# Side-chain replacements in a minibinder against a Campylobacterales homeodomain protein

The target is the homeodomain phBC6A51-type domain-containing protein from Campylobacterales.

Target sequence: MNNKEFCEKLNISEPTLYNWKRDKPLLYKIVMEYKNNNLDKNKDLSEIDELLKYFNDLSILEKEYYLSEIKAKVLKRKIENKE

Starting binder sequence: SPGNKEIPIEVFTDLVKKLDKMPPKEETPRILLLIMIKTLKEHGENVNDYRLYILRFVRRVLQ

Predicted complex (target, then binder):
């Protein structure tokens, strides 16, 4: 959701939001955290819930295997990006 | 996950209106948090449902 659409939902103008960045930095932070959390968190929560549903159906051994594979992939990316 | 409910837009709009009317000198982190909790209660919300959102707010906004 862009800033124009977000301001419409809050019933404020875009200049009002920009003025808060200067004049009311705590209010600006609150508003922007809410905006970002709505967009990213709803998507992330749905994906996390789906992942947990399938992961919880795995056997103990399958869980251990996939956790080890995930850790290895994350570590590999860190090694490749560390120079 | 439990306690990670998002504040409904209707509640948040009301919260923003209250905060915007405050004099700037009264916009301390503690007062902002108290108004958020009060606004949730006024709308019939169980504050515990939002505890993870409130924690993130404290960490990202009030530090």
């Amino acid at each position: 959701m862009n800033n124009k659409e977000f301001c419409e939902k809050l019933n404020i103008s875009e200049p009002t939001l920009y003025n808060w960045k200067r004049d009311k930095p705590l209010l600006y932070k609150i508003v922007m955290e809410y905006k970002n959390n709505n967009l990213d968190k709803n998507k992330d929560l749905s994906e996390i819930d789906e992942l947990l549903k399938y992961f919880n159906d795995l056997s103990i051994l399958e869980k251990e295997y996939y956790l080890s594979e995930i850790k290895a992939k994350v570590l590999k990316r860190k090694i490749e990006n560390k120079e | 996950s439990p306690g990670n409910k998002e504040i409904p837009i209707e509640v948040f709009t009301d919260l923003v209106k209250k905060l915007d009317k405050m004099p700037p000198k009264e916009e301390t982190p503690r007062i902002l948090l108290l108004i958020m909790i009060k606004t949730l209660k006024e709308h019939g919300e169980n504050v515990n449902d939002y505890r993870l959102y409130i924690l993130r707010f404290v960490r990202r906004v009030l530090q």

All structures here are computer models, and every effect on binding is predicted from them rather than measured.

## Round 1: P29R

P29, in the binder's second helix, only grazes target L26. What happens when a long, positively charged arginine replaces it?

Result: Predicted affinity decreases sharply, and the starting design remains the current lead. The variant has no reliable modelled position on the target. A charge may be unwelcome beside the nonpolar leucine, although so faint an original contact explains little.

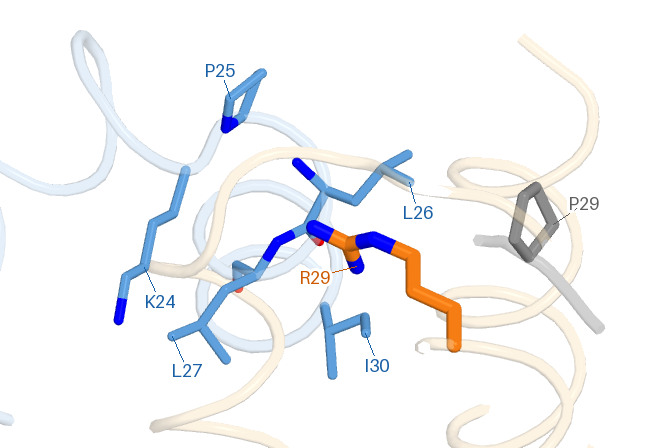
P29R laid onto the earlier design's pose, with the old side chain in gray, the new one in orange and target residues, including L26, L27 and I30, in blue. The close-ups each come from a single predicted structure, whose polar contacts are dashed; the text follows the consensus of the predictions, so the two can differ.

## Round 2: F12Y

F12, in the binder's first helix, rests against target L10, I30, V31 and Y34. How does adding a hydroxyl to its ring affect the design?

Result: F12Y is far inferior by the score and is dropped. No dependable binding arrangement emerges. The likely cost is burying a polar group among largely hydrophobic neighbors without a hydrogen-bond partner.

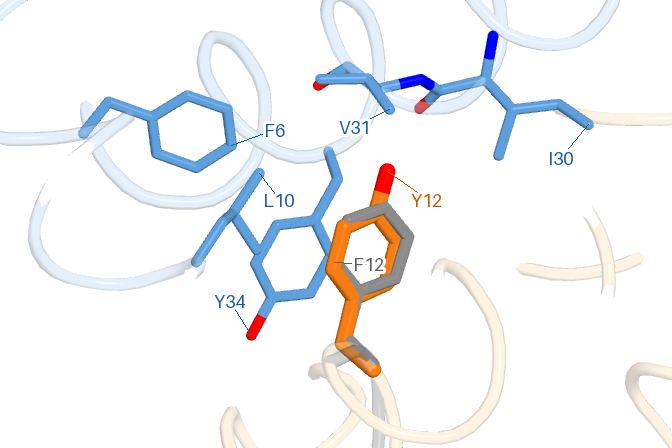
F12Y superimposed on the earlier pose, with target F6, L10, I30, V31 and Y34.

## Round 3: D20T

Binder D20, in helix 1, lies against target W20 and hydrogen-bonds to it. It also makes a salt bridge and a backbone hydrogen bond with target K24. How does threonine compare?

Result: Predicted affinity decreases, so D20 stays. The variant's placement is uncertain. Threonine can form hydrogen bonds but is neutral, and losing the charge pairing with target K24 plausibly contributes.

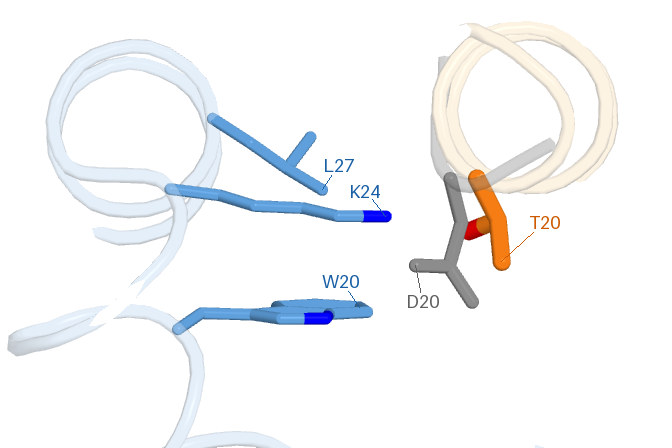
D20T overlaid on the earlier pose, beside target W20, K24 and L27.

## Round 4: F12N

Asparagine is smaller and more polar than binder F12, which contacts target L10, I30, V31 and Y34. What does this replacement do?

Result: A large decrease in predicted affinity leaves the current lead in place. The new contacts cannot be assigned with confidence, but a short amide probably covers this hydrophobic patch poorly.

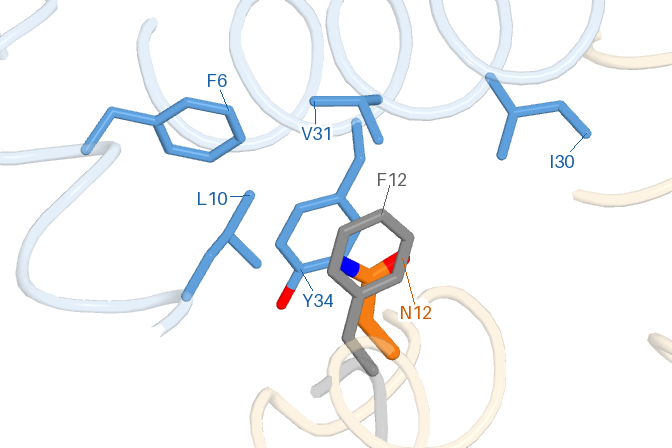
F12N with target F6, L10, I30, V31 and Y34.

## Round 5: P8W

P8, in the loop just before the binder's first helix, brushes target Y34. What follows from putting tryptophan there?

Result: By the score, the variant is much inferior, and P8 is retained. Modelling gives no trustworthy complex. Proline restricts the backbone, so its value may lie in shaping the loop, where neighboring binder I7 and I9 form backbone hydrogen bonds to target Y34.

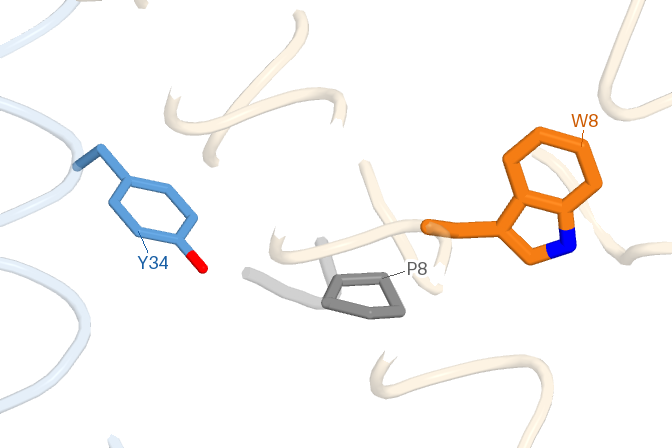
P8W placed on the earlier pose, next to target Y34.

## Round 6: F12W

Tryptophan offers a larger aromatic surface than binder F12 presents to target L10, I30, V31 and Y34. How does the design respond?

Result: Predicted affinity decreases steeply, and F12 stays. The binder cannot be placed reliably. Together with tyrosine and asparagine, this suggests a site that prefers both the size and the nonpolar character of phenylalanine.

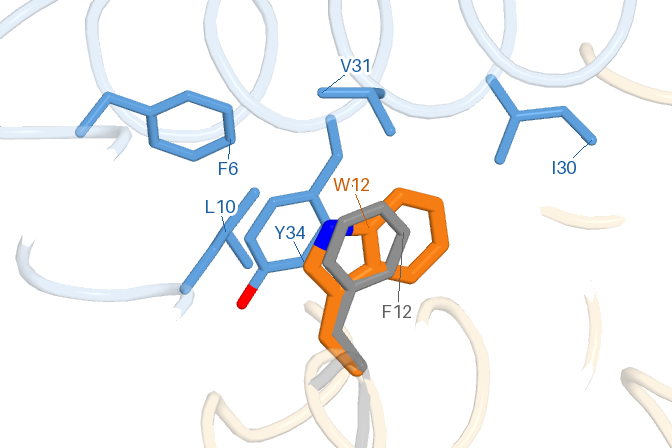
F12W laid over the earlier pose, among target F6, L10, I30, V31 and Y34.

## Round 7: T13R

Binder T13, in helix 1, touches target L10. What is the effect of arginine here?

Result: Predicted affinity increases, and the T13R variant becomes the current lead. R13 keeps the contact with target L10 and adds a hydrogen bond to the backbone of target K9. Its long stem probably preserves the packing while its tip reaches a partner too distant for threonine.

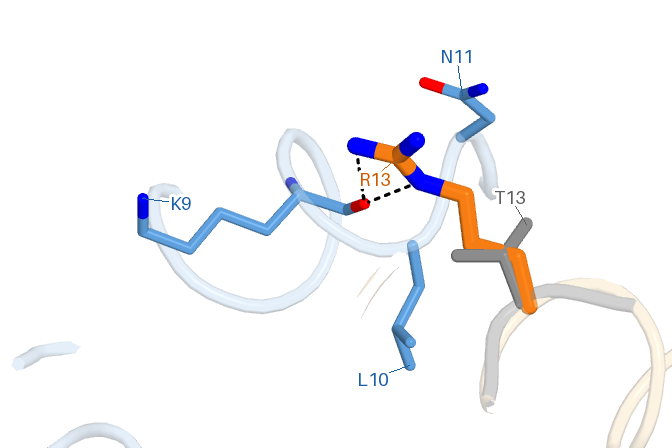
T13R beside target K9, L10 and N11.

## Round 8: L15V

L15, also in binder helix 1, makes no consistent contact with the target. Does changing it to the smaller valine matter?

Result: The variant is superior by the score, so L15V joins T13R in the current lead. V15 has no regular target partner either, and contacts do not explain the gain. An effect on the binder's internal packing is possible.

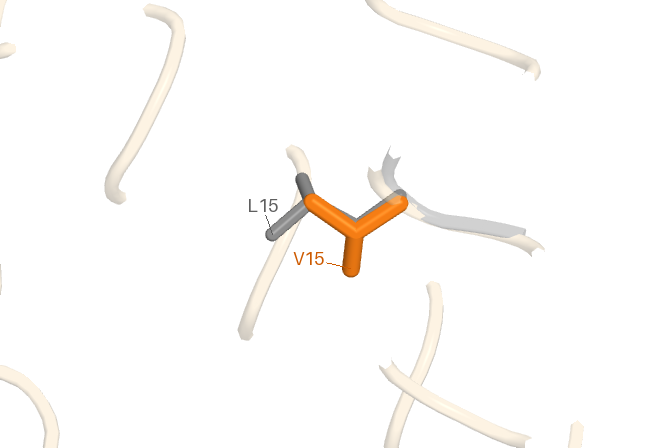
L15V, with no target residue near enough to be drawn.

## Round 9: F12K

Lysine puts a flexible, charged chain where binder F12 meets target L10, I30, V31 and Y34. How does it fare?

Result: F12K is far inferior by the score and is set aside. Of those partners, K12 keeps only Y34. The binder shifts and its V16 now touches target Y34, but its I7 and I9 lose their backbone hydrogen bonds to that residue, and I9 stops packing against it. The phenyl ring appears to anchor the neighboring contacts as well as its own.

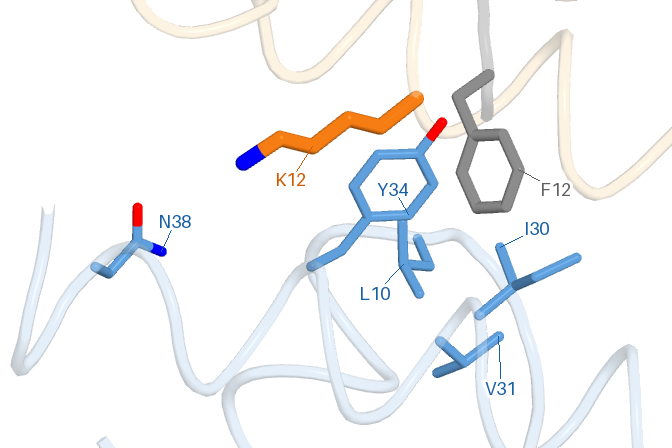
F12K with target L10, I30, V31, Y34 and N38.

## Round 10: R13W

In the current lead, R13 lies against target L10 and N11 and hydrogen-bonds to the backbone of target K9. What does tryptophan do in its place?

Result: Predicted affinity decreases greatly, and R13 is kept. No well-defined complex is obtained. Since threonine and arginine both fit here, the broad, rigid ring may be hard to accommodate.

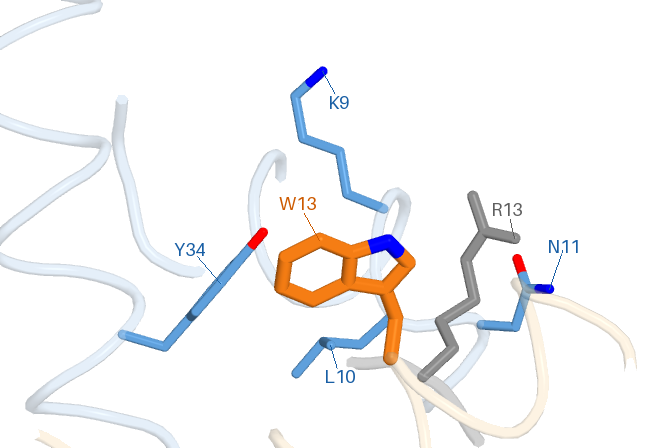
R13W superimposed on the earlier pose, near target K9, L10, N11 and Y34.

## Round 11: D20E

Binder D20 has polar interactions with target W20 and K24 and packs against target W20 and L27. Glutamate keeps the charge and adds one methylene group. What is the outcome?

Result: The score rates D20E as much inferior, so aspartate remains. Where the variant would sit is unclear. With threonine also disfavored, the site seems to need a negative charge at the particular reach of aspartate.

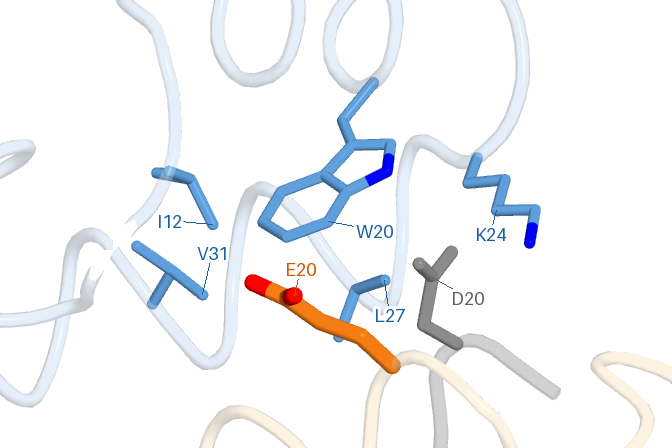
D20E overlaid on the earlier pose, with target I12, W20, K24, L27 and V31.

## Round 12: I9E

Binder I9, in helix 1, contacts target K9 and Y34 and makes a backbone hydrogen bond to the latter. What happens with a glutamate beside that lysine?

Result: Predicted affinity decreases, and I9 is retained. E9 still touches target K9 and forms a salt bridge with it. However, its contacts with target Y34 disappear, as does the backbone hydrogen bond from binder I7 to Y34. The new charge pair apparently does not make up for those losses.

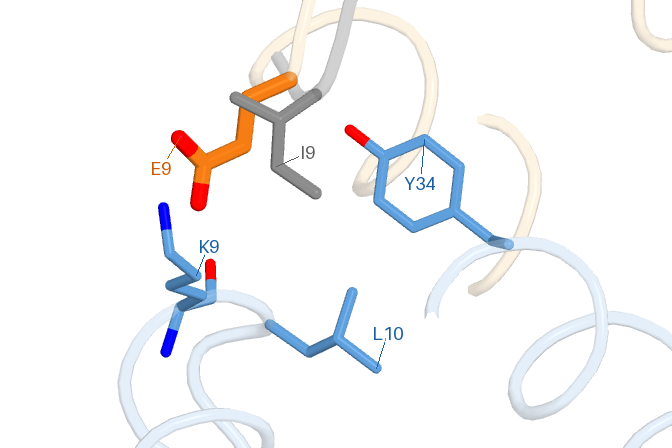
I9E beside target K9, L10 and Y34.

## Round 13: R13V/K41E/Y53E

Binder R13 engages target K9, L10 and N11. Binder K41, in helix 2, has no regular target partner, while Y53, in helix 3, skims target Y34 and N37. How do a valine and two glutamates perform together?

Result: The combination is far inferior by the score, and none of it is kept. V13 touches only target L10, E41 has no lasting contact, and E53 hydrogen-bonds to target N37. The binder moves, its V61 gaining target L26 and losing target E33. Losing the arginine's hydrogen bond may contribute, but the three effects cannot be separated.

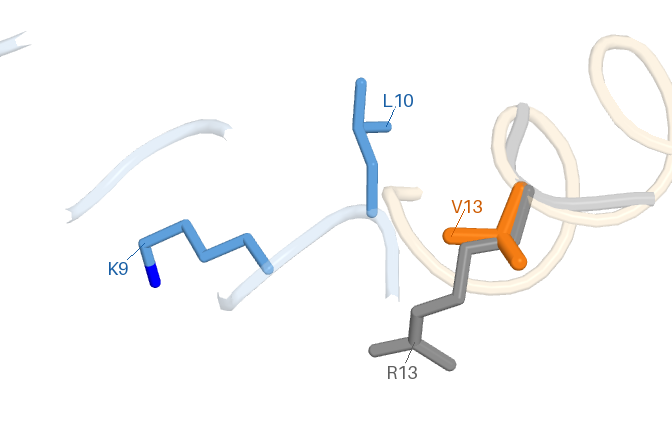
R13V near target K9 and L10, with the old binder laid onto the new pose.

## Round 14: E27I

In the current lead, loop residue E27 touches target L26 and hydrogen-bonds to the backbone of target L27. What comes of replacing it with isoleucine?

Result: Predicted affinity increases, and E27I is carried forward. I27 gives up the hydrogen bond but stays against target L26. The binder repositions, bringing its Y53 against target N38 and its L62 against target L26, while its Q63 loses a backbone hydrogen bond to target K29. A nonpolar side chain probably suits target L26 better, though the repositioning may also help.

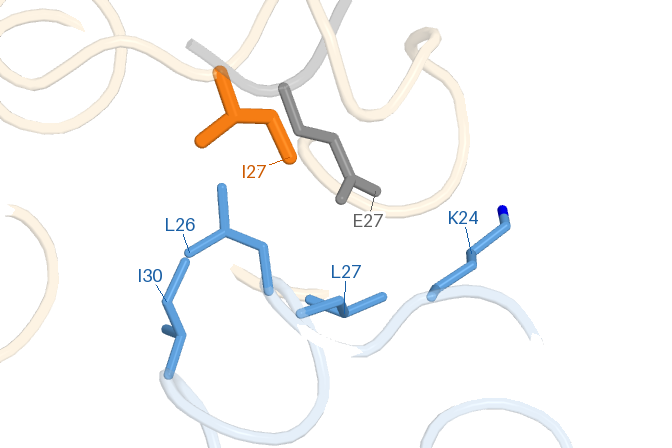
E27I with target K24, L26, L27 and I30.

## Round 15: I54M

I54, in binder helix 3, has no persistent contact with the target. What does the more flexible methionine do?

Result: Predicted affinity is essentially unchanged, and the current lead keeps I54. M54 likewise has no regular target partner, so this exchange of nonpolar side chains probably has little bearing on the interface.

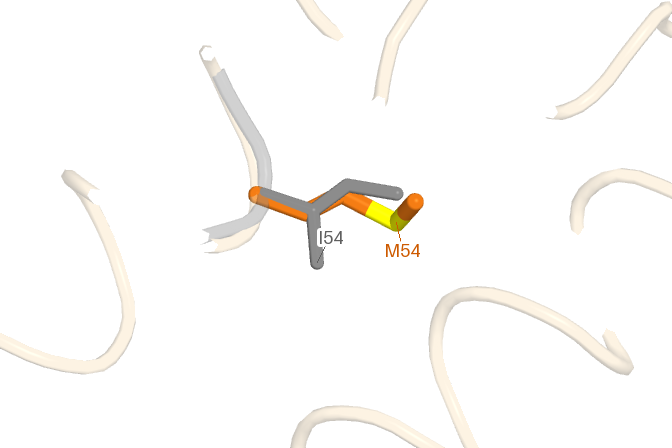
I54M, with no target residue within drawing range.

## Round 16: I9K/L19F/R60A

In binder helix 1, I9 contacts target K9 and Y34, and L19 rests on target L27 and I30. In helix 3, R60 packs against target E33 and forms a salt bridge with it. How do lysine, phenylalanine and alanine compare at these positions?

Result: There is a large decrease in predicted affinity, and all three are discarded. The new lysine keeps the contact with target K9 and the backbone hydrogen bond to target Y34, but not the packing against Y34. F19 retains only target I30, and A60 touches target E33 without a salt bridge.

As the binder shifts, its I7 stops packing against target Y34 and its Y53 moves from target N38 to L39. Binder R51 gains a salt bridge with target D49, which binder L52 also touches. Adjacent lysines, poorer packing and the missing E33 charge pair could each contribute.

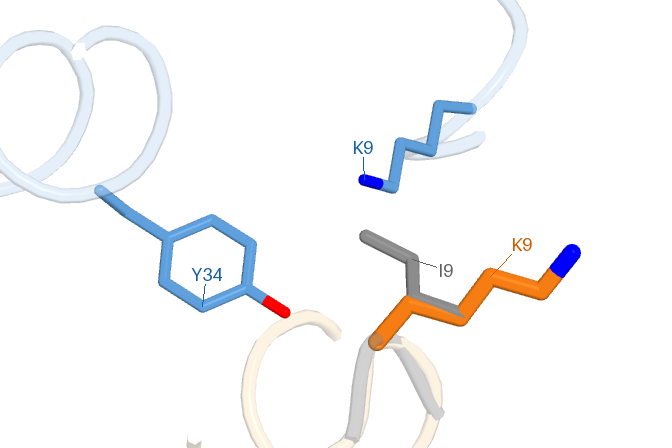
I9K beside target K9 and Y34, with the old binder superimposed on the new pose.

## Round 17: E6P/F57D/L62F

In the current lead, loop residue E6 forms a salt bridge with target K41. In binder helix 3, F57 lies against target I30, E33 and Y34, and L62 touches target L26. What is the joint effect of proline, aspartate and phenylalanine?

Result: This variant is superior by the score and becomes the current lead. P6 rests on target N38, D57 hydrogen-bonds to target N37 and N38, and F62 stays against target L26. Binder I7 gains a backbone hydrogen bond to target N38, and binder Y53 gains packing against target N37.

In exchange, the binder loses the hydrogen bonds from D20 to target W20 and from Y53 to target N38, along with the salt bridge from R60 to target E33. A stiffer loop and new bonds to the asparagines may outweigh these losses, but no single replacement can be credited.

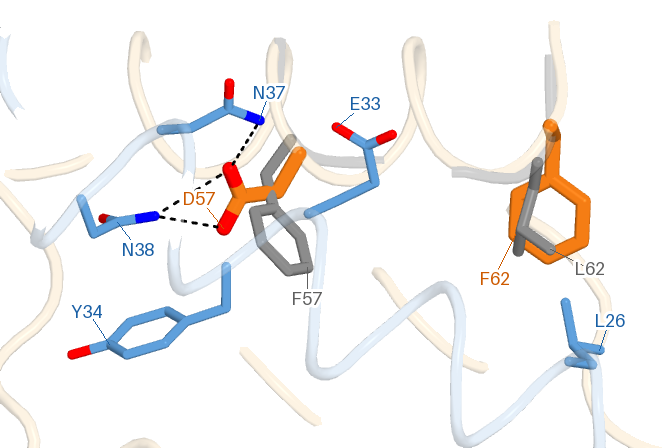
F57D and L62F with target L26, E33, Y34, N37 and N38, the old binder overlaid on the new pose.

## Round 18: P8L

Binder P8 still makes only glancing contact with target Y34. How does leucine fare in this loop position?

Result: Predicted affinity decreases, so P8 stays. L8 also just brushes target Y34. Binder D20 regains its hydrogen bond to target W20, but binder I7 loses its packing against target Y34 and its backbone hydrogen bond to target N38, and binder Y53 leaves target N37. As with P8W, removing proline may loosen the loop.

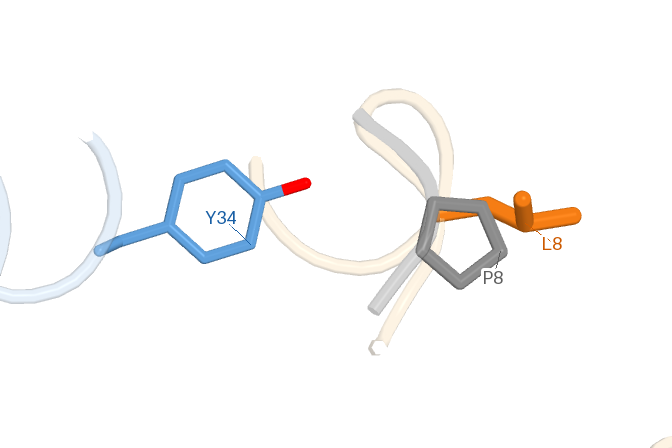
P8L next to target Y34.

## The best design and what the target favors

The best design overall is the round 17 variant, which carries E6P/T13R/L15V/E27I/F57D/L62F. It is far superior to the starting design by the score, and its interface is modelled with confidence.

Final binder sequence: SPGNKPIPIEVFRDVVKKLDKMPPKEITPRILLLIMIKTLKEHGENVNDYRLYILRDVRRVFQ

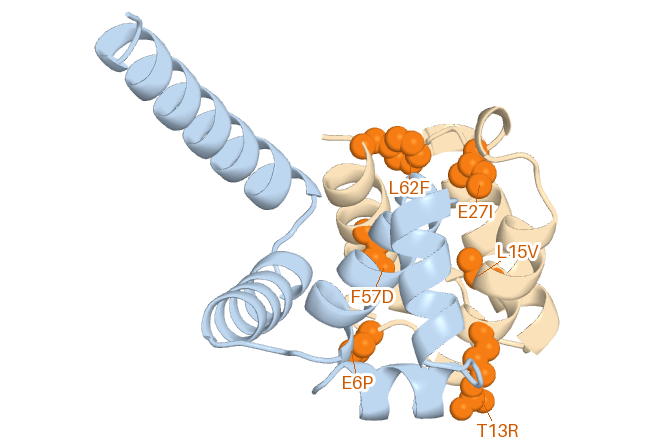
The whole final complex, with the target in pale blue, the binder in pale orange and the side chains that differ from the start as orange spheres.

The predictions favor a hydrophobic center supplied by binder helix 1. Phenylalanine at position 12 fits against target L10, I30, V31 and Y34, flanked by binder I9, V16 and L19. At the edges, they favor arginine at binder position 13, reaching the backbone of target K9, and aspartate at position 20, pairing with target K24. Proline is preferred at position 8, probably because it supports the nearby backbone hydrogen bonds to target Y34 and N38.

Beyond that center, the favored design meets target L26 with nonpolar I27 and F62, and target N37 and N38 with hydrogen bonds from D57. Binder P6 adds packing against target N38, and binder R60 and V61 lie against target E33. The evidence for P6, D57 and F62 applies only to the group, and the preference for V15 has no explanation in direct contacts.

The predictions argue against larger, smaller or more polar side chains at binder position 12, tryptophan at 8 or 13, arginine at 29, and even the modest change from aspartate to glutamate at 20. They also disfavor gaining a salt bridge at position 9 at the expense of the packing and backbone hydrogen bonds around target Y34.